# Side-chain swaps in a nanobody against a Eubacteriales DNA-binding protein

Target, a DNA-binding protein from Eubacteriales (possibly a single domain of it): MQRIRTIDKAYDELKAKDPETAISRHLVRQMVKQGVVPSLPSGNKRLVDVDVLEERIRKIVTGGTIE

Starting binder, a 126-residue nanobody (VHH): QVQLQESGGGLVQAGGSLRLSCAASGSTSSIFYTGWYRQAPGKEREFVAGIFIDGTTVYADSVKGRFTISRDNAKNTVYLQMNSLKPEDTAVYYCAVLLATGGYPTSPDAEPYTYWGQGTQVTVSS

Structure prediction before any mutation:
Amino acid sequence: MQRIRTIDKAYDELKAKDPETAISRHLVRQMVKQGVVPSLPSGNKRLVDVDVLEERIRKIVTGGTIE
Amino acid sequence: QVQLQESGGGLVQAGGSLRLSCAASGSTSSIFYTGWYRQAPGKEREFVAGIFIDGTTVYADSVKGRFTISRDNAKNTVYLQMNSLKPEDTAVYYCAVLLATGGYPTSPDAEPYTYWGQGTQVTVSS
Repeated sequence: MQRIRTIDKAYDELKAKDPETAISRHLVRQMVKQGVVPSLPSGNKRLVDVDVLEERIRKIVTGGTIE
Repeated sequence: QVQLQESGGGLVQAGGSLRLSCAASGSTSSIFYTGWYRQAPGKEREFVAGIFIDGTTVYADSVKGRFTISRDNAKNTVYLQMNSLKPEDTAVYYCAVLLATGGYPTSPDAEPYTYWGQGTQVTVSS
């Protein structure tokens, strides 16, 4: 089952999985707002796939060059 | 399009310090993340340090406490301060940037771009 969440809930799951993460709620919102992470509209909120969010963060850090 | 130029590499004795610079030119207003990477001969390129648009920094475990990444937005330049250098830090150091597309993408397969510099050699002698 894909983990489709609002931005805030997606951050909550990211933080729960890695409590020491340097990634902030504000940064996740910026990633969505600036097109770094794909999202879908749902009413006045946006939905993200948490697995895609985590993968995109890893790709950003690695420079997109690691399989 | 963005072009990156690394500088500040050189030869230094173990325990010494160097400061690398990554100067960006072109369409720099959309830079979301700048990262430093390194590659020693015969090894895979590895992450060193990175800085996000909001100032959040991340470091590889092997450099925490010795290296510091910082940014000067007025100069479009990101720095890597390298202290307590060891021979195993010897490598070509590259910077790379990820650009944001601006606005909400409508497809989950949309991906941001990453641009790479040419590299600067750091050699740490014992």

The site includes a helical patch around target Leu27 and Met31, the stretch from Gln34 into the following loop, and a helical segment carrying Arg56, Lys59, Ile60 and Val61. The nanobody meets it with all three CDRs and a few framework residues. Numbering runs sequentially along each chain and follows no antibody scheme.

All structures and binding effects here come from prediction, not measurement. Each candidate is made from the current lead, initially the starting binder, and compared with it.

## Y33P

Binder Tyr33, in CDR1, rests against target Ile60 and Val61. Proline here is computed to be strongly unfavorable, and the candidate cannot be placed reliably on the target. Proline removes the aromatic ring and a backbone NH while restricting the chain, so both packing and loop shape may suffer.

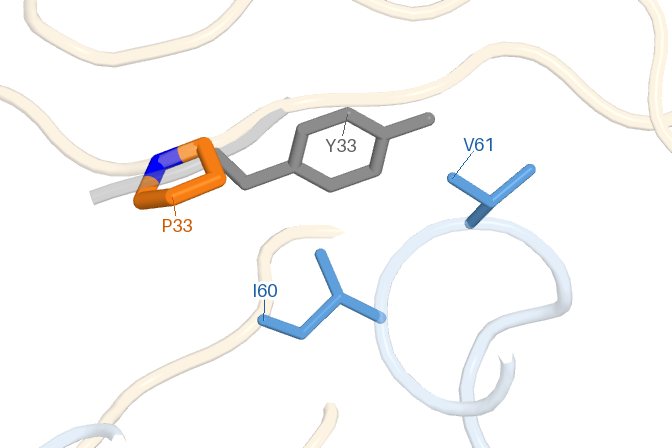
Y33P overlaid on the earlier pose near target Ile60 and Val61, with the old side chain gray, the new one orange and target residues blue. In every panel, a dashed line is a polar contact in that particular model; a bond that most other predictions lack is treated as absent in the text.

## T101I

In CDR3, Thr101 makes a backbone-to-backbone hydrogen bond with target Gln34. The swap is computed to be favorable and becomes the current lead.

Ile101 keeps that bond and adds packing against target Gly35, although binder Gly103 loses its backbone bond to Gly35. A glycine leaves its backbone exposed, and the larger nonpolar side chain probably helps by covering it.

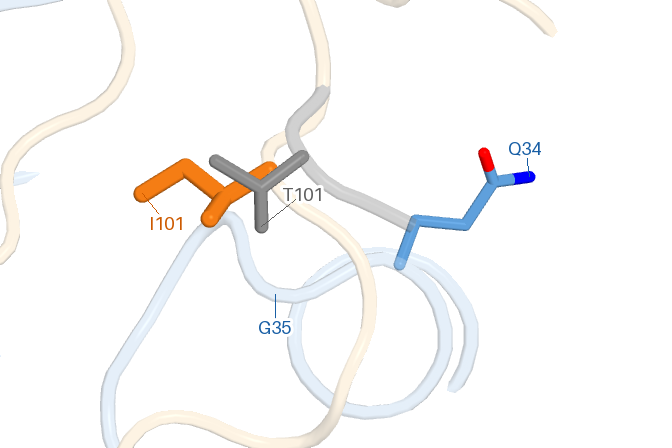
T101I beside target Gln34 and Gly35.

## L98Q

Leu98 in CDR3 touches target Val36 and Ile60. Glutamine is computed to be favorable, so it is carried forward.

Gln98 retains only the Ile60 contact. Elsewhere, binder Tyr33 gains a hydrogen bond to the target's Val61 backbone and binder Ala110 gains one to Arg56, while framework Tyr37 loses its bond to Ile60. The benefit may be indirect, with a more flexible side chain letting its neighbors settle differently.

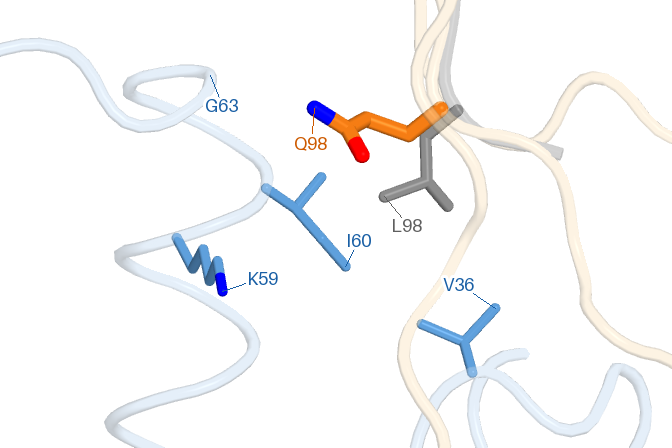
L98Q with target Val36, Lys59, Ile60 and Gly63.

## D54I + G103V

Asp54 in CDR2 lies against target His26 and Leu27, while Gly103 in CDR3 only grazes the stretch from Val32 to Gly35. Together the swaps are computed to be strongly unfavorable.

Ile54 touches the same residues and Val103 reaches target Lys33, but CDR3 loses contacts with target Ser39, Leu40 and Arg56. A β-branched valine might distort the loop, though its effect cannot be separated from that of Ile54.

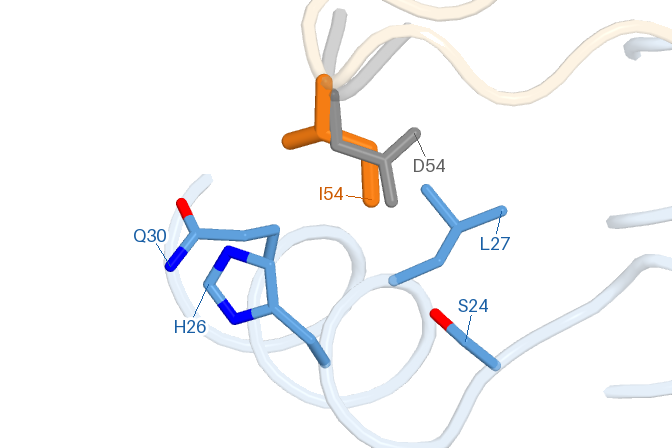
The D54I swap near target Ser24, His26, Leu27 and Gln30.

## P105Y

Pro105 in CDR3 sits against target Gly35 and forms a backbone hydrogen bond with Ser39. With tyrosine, the computed effect is about neutral, and the current lead stands.

Tyr105 keeps the backbone bond, spreads across target Gly35 to Pro38 and hydrogen-bonds to Arg56. Losses elsewhere, including the bond from binder Tyr33 to Val61, may cancel these gains.

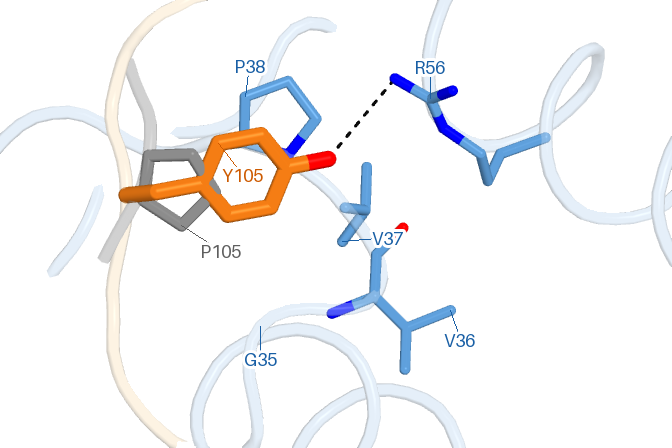
P105Y against target Gly35, Val36, Val37, Pro38 and Arg56.

## A100Q

The methyl group of Ala100, in CDR3, touches target Gln34. Lengthening it to glutamine is computed to be highly unfavorable, even though Gln100 keeps the contact and adds a hydrogen bond to Gln34. The contacts do not explain the penalty, but there may be little room where CDR3 runs so close to the target.

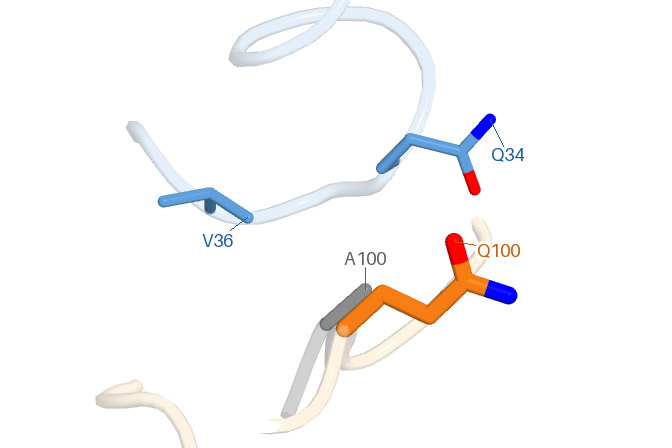
A100Q near target Gln34 and Val36.

## Y33F

In the current lead, Tyr33 contacts target Ile60 and Val61 and hydrogen-bonds to the Val61 backbone. Removing just its hydroxyl is computed to be strongly unfavorable.

Phe33 still touches both residues, but the bond is gone, and binder Phe52 and Val58 lose contact with Val61. Backbone carbonyls at the end of a helix often lack partners, which could make the hydroxyl valuable here.

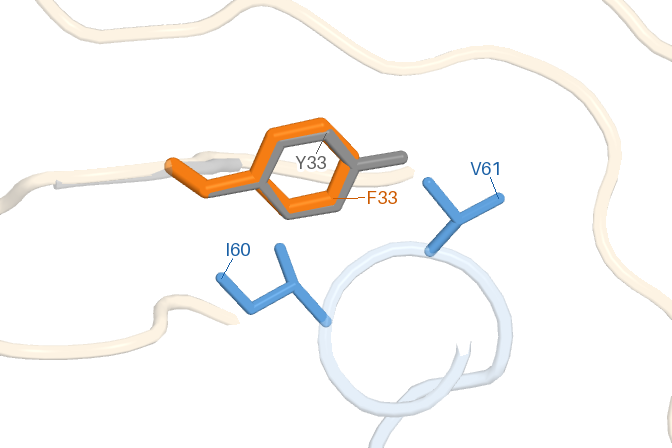
Y33F beside target Ile60 and Val61.

## P105W

This candidate replaces Pro105, with its Gly35 contact and backbone bond to target Ser39, by tryptophan. The result is computed to be favorable, giving a new lead.

Trp105 preserves the Ser39 bond and covers target Gly35 to Pro38 as well as Arg56. Binder Ile101 and Gly103 gain backbone bonds to Gly35. Tyrosine reached much the same surface, so tryptophan's advantage may lie in its broader ring, or in leaving binder Tyr33's hydrogen bond intact.

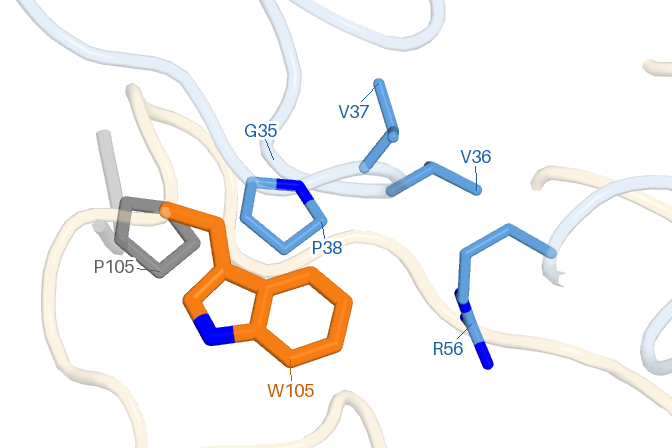
P105W against target Gly35, Val36, Val37, Pro38 and Arg56.

## A100L

Ala100, next to target Gln34, now becomes leucine. This swap is computed to be very unfavorable.

Leu100 still touches Gln34, but the nanobody shifts on the target, and binder Tyr33 and Tyr37 lose their bonds to the Val61 and Ile60 backbone, respectively. With both a polar and a nonpolar replacement faring badly, size is the likeliest problem.

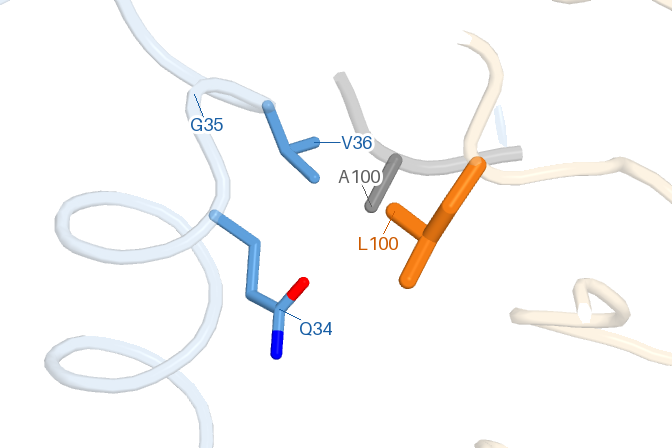
A100L near target Gln34, Gly35 and Val36.

## Y104R

Tyr104 in CDR3 lies against target Val32, Lys33 and Arg46. For arginine, the effect is computed to be strongly unfavorable.

Arg104 leaves that patch and only brushes target Ser39, and several binder contacts with Val61 disappear. An aromatic ring can lie along the nonpolar stems of lysine and arginine, whereas another positive charge is probably repelled by them.

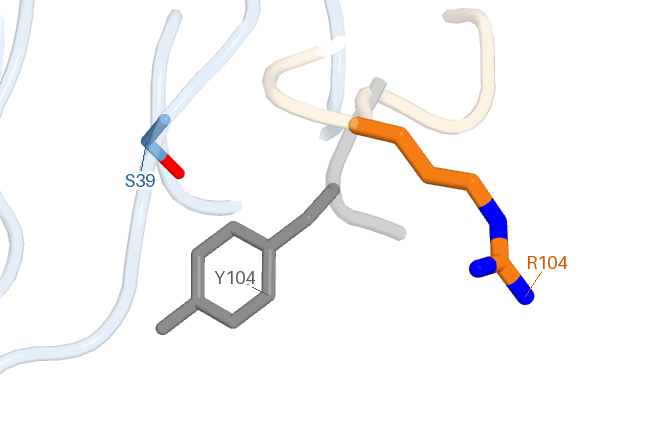
Y104R near target Ser39, with the old binder overlaid on the new pose.

## Y33K

Lysine takes the place of Tyr33, which touches target Ile60 and Val61 and bonds to the Val61 backbone. The candidate is computed to be markedly unfavorable.

Lys33 of the binder hydrogen-bonds to the backbone of both residues but no longer packs against Val61. Taken with Y33F, this suggests that the position needs a ring and a donor together. Burying a charge may add to the cost.

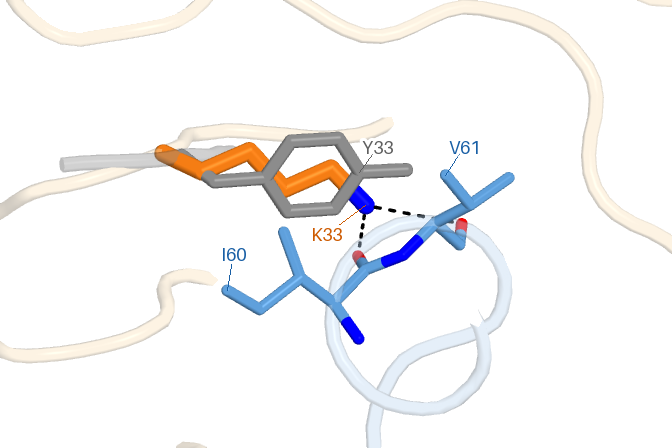
Y33K beside target Ile60 and Val61.

## T56L

Thr56 in CDR2 contacts target Ala22. Leucine here is computed to be strongly unfavorable.

Leu56 reaches target Ile23 as well, but binder Phe52 loses its own Ile23 contact and Tyr33 comes away from Val61. The larger side chain seems to gain its contact at the expense of more useful aromatic ones.

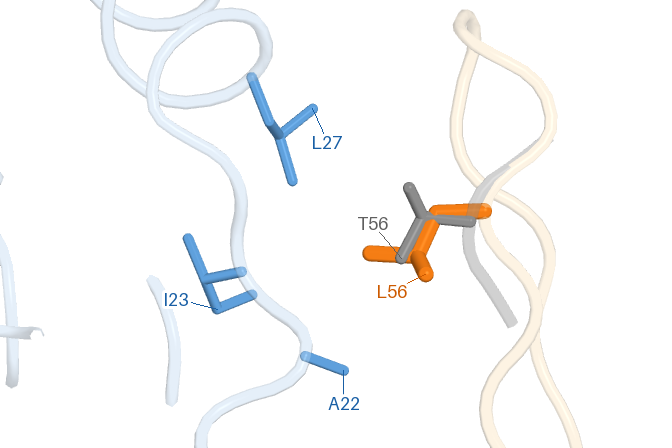
T56L near target Ala22, Ile23 and Leu27.

## G102V

Gly102 in CDR3 hydrogen-bonds backbone to backbone with target Gln34. Changing it to valine is computed to be highly unfavorable.

Val102 loses the bond and hardly meets Gln34. The binder shifts, with Tyr33 and Phe52 both leaving target Val61. Glycine probably permits a close approach or a backbone conformation that valine cannot manage.

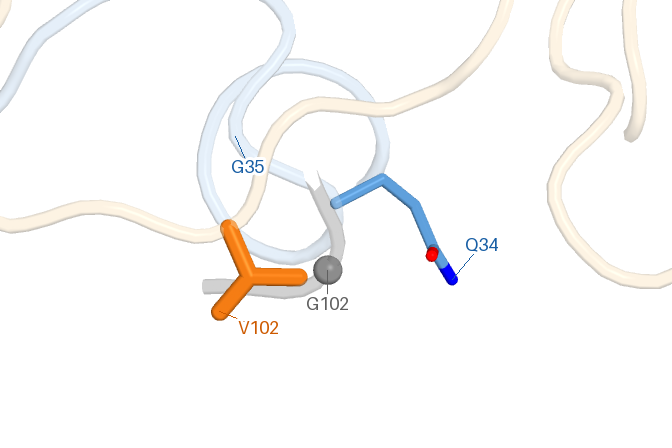
G102V near target Gln34 and Gly35, with the old binder overlaid on the new pose.

## Y33F + Y104I

Two binder tyrosines change together: Tyr33, which engages target Ile60 and Val61, and Tyr104, which meets Val32, Lys33 and Arg46. The pair is computed to be strongly unfavorable, and no dependable binding arrangement emerges. Y33F was already costly alone, so losing the ring at 104 may compound the damage, but its share is unknown.

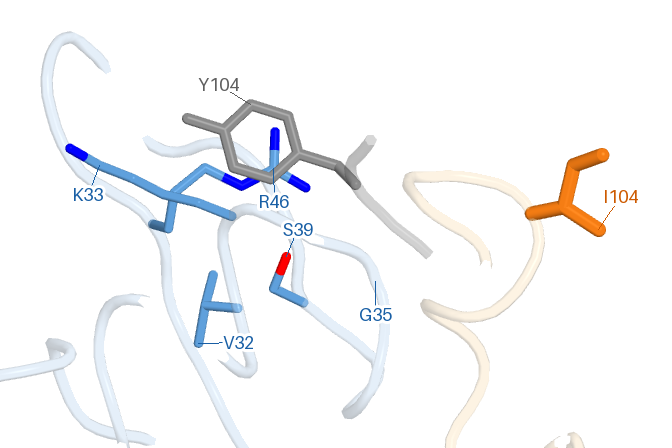
Y104I overlaid on the earlier pose near target Val32, Lys33, Gly35, Ser39 and Arg46.

## E111Y

Glu111 in CDR3 forms salt bridges with target Arg56 and Lys59. Tyrosine is computed to make little difference, so the current lead keeps glutamate.

Tyr111 has no persistent contact with the target. The salt bridges apparently contribute little, perhaps because water solvates these charges about as well as they satisfy each other.

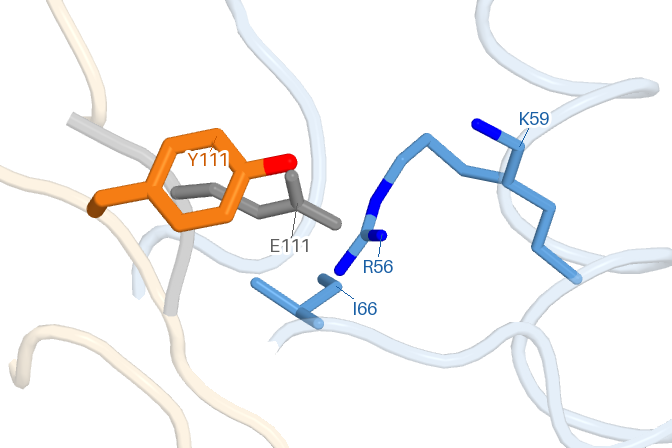
E111Y with target Arg56, Lys59 and Ile66.

## I101M + G103L

Ile101 makes backbone bonds with target Gln34 and Gly35 and covers Gly35, while Gly103 also bonds to the Gly35 backbone. This combination is computed to be very unfavorable.

Met101 keeps the Gly35 interactions but loses the Gln34 bond, and Leu103 trades its backbone bond for contact with target Lys33. Several binder contacts with Val61 also go. Disturbed backbone pairing is a plausible cause, though neither swap is tested alone.

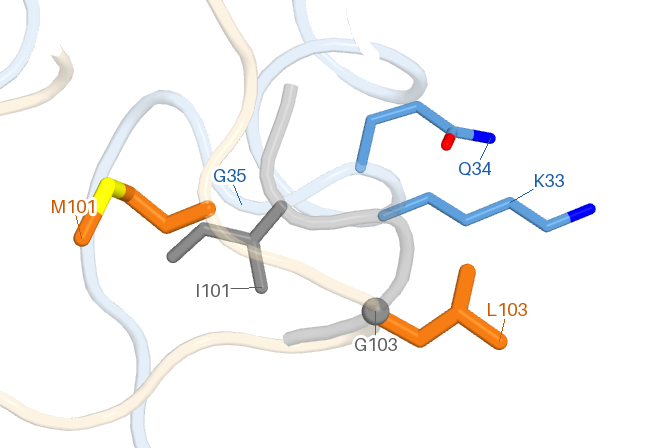
I101M + G103L beside target Lys33, Gln34 and Gly35.

## I53F + G103Q

Ile53 in CDR2 only skims target Gln34, and Gly103 bonds to the backbone of target Gly35. The two swaps are computed to be favorable together, and both enter the current lead.

Phe53 settles against target Leu27 and Gln30. Gln103 keeps the Gly35 backbone bond, although binder Ile101 loses its own. The new aromatic packing could explain the gain, but the credit cannot be divided. Position 103 evidently can accept a side chain in this setting.

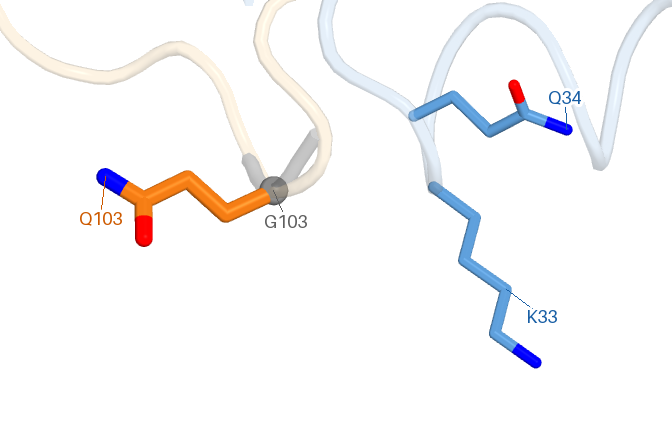
The G103Q swap near target Lys33 and Gln34.

## I101F

Ile101 now bonds to the backbone of target Gln34 and covers Gly35. Phenylalanine is computed to be roughly neutral and is not carried forward.

Phe101 keeps both interactions and restores the backbone bond to Gly35. Isoleucine may already cover this small surface, leaving little for a ring to add.

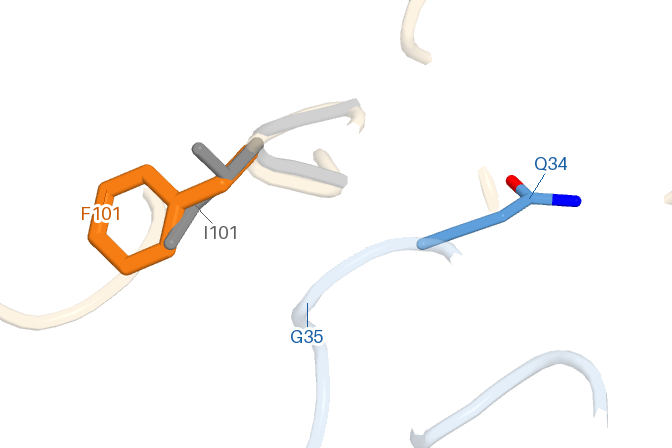
I101F beside target Gln34 and Gly35.

## F32Y

Phe32 in CDR1 nestles among target Leu27, Gln30, Met31, Gln34 and Val36. Adding a hydroxyl is computed to be strongly unfavorable.

Tyr32 hydrogen-bonds to the Leu27 backbone but loses contact with Gln30 and Gln34, and binder Tyr37 loses its bond to Ile60. Fitting a polar group into this largely nonpolar spot probably displaces the ring.

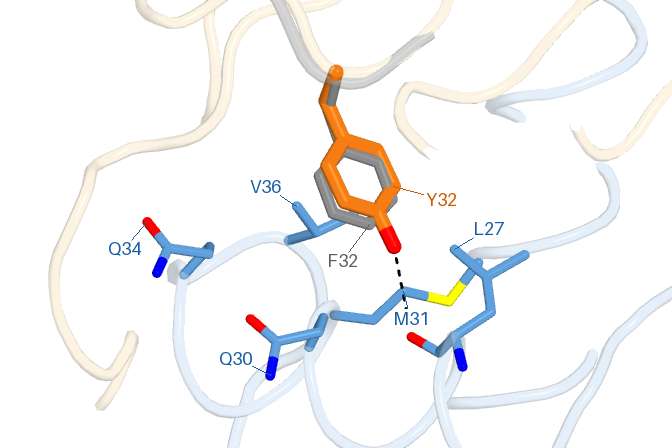
F32Y among target Leu27, Gln30, Met31, Gln34 and Val36.

## The final design and what the target wants

The best design overall carries I53F + L98Q + T101I + G103Q + P105W. It is computed to be far more favorable than the starting binder, with a confidently predicted interface.

Final sequence: QVQLQESGGGLVQAGGSLRLSCAASGSTSSIFYTGWYRQAPGKEREFVAGIFFDGTTVYADSVKGRFTISRDNAKNTVYLQMNSLKPEDTAVYYCAVQLAIGQYWTSPDAEPYTYWGQGTQVTVSS

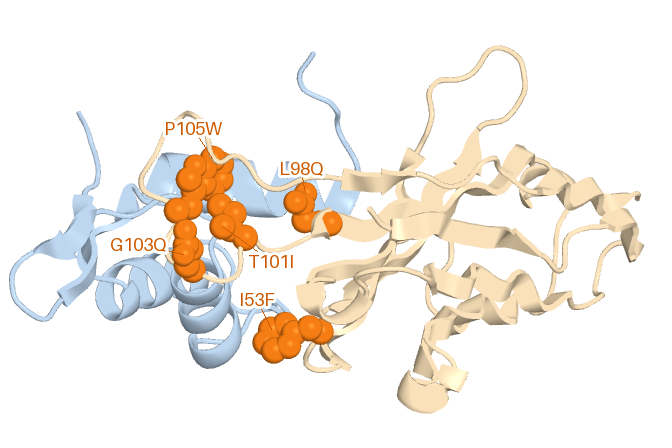
The whole final complex, with the target pale blue, the binder pale orange and side chains that differ from the start as orange spheres.

The predictions favor aromatic side chains matched to their surroundings. Binder position 32 prefers phenylalanine against target Leu27, Met31 and Val36, while position 33 prefers tyrosine, supplying both a ring and a donor at Val61. Binder Tyr37, Phe47 and Phe52 also engage Val61, though they were never varied. Tyr104 suits the patch of target Val32, Lys33 and Arg46, and Trp105 suits the loop from Gly35 to Pro38.

Where CDR3 pairs with the backbone of target Gln34 and Gly35, the predictions favor alanine at 100, isoleucine or phenylalanine at 101, and glycine at 102. Glutamine is preferred to leucine at 98, while Phe53 and Gln103 are supported only as a pair. The charge at 111 appears dispensable.

The things to avoid are extra bulk at binder positions 56, 100 and 102, a hydroxyl at 32, a positive charge at 104, and losing either the ring or the hydroxyl at 33. Valine and leucine at 103 are suspect, though each was tried only alongside another swap. A new hydrogen bond or contact is not enough by itself, and many swaps predicted to weaken binding also loosen the hold on target Ile60 and Val61.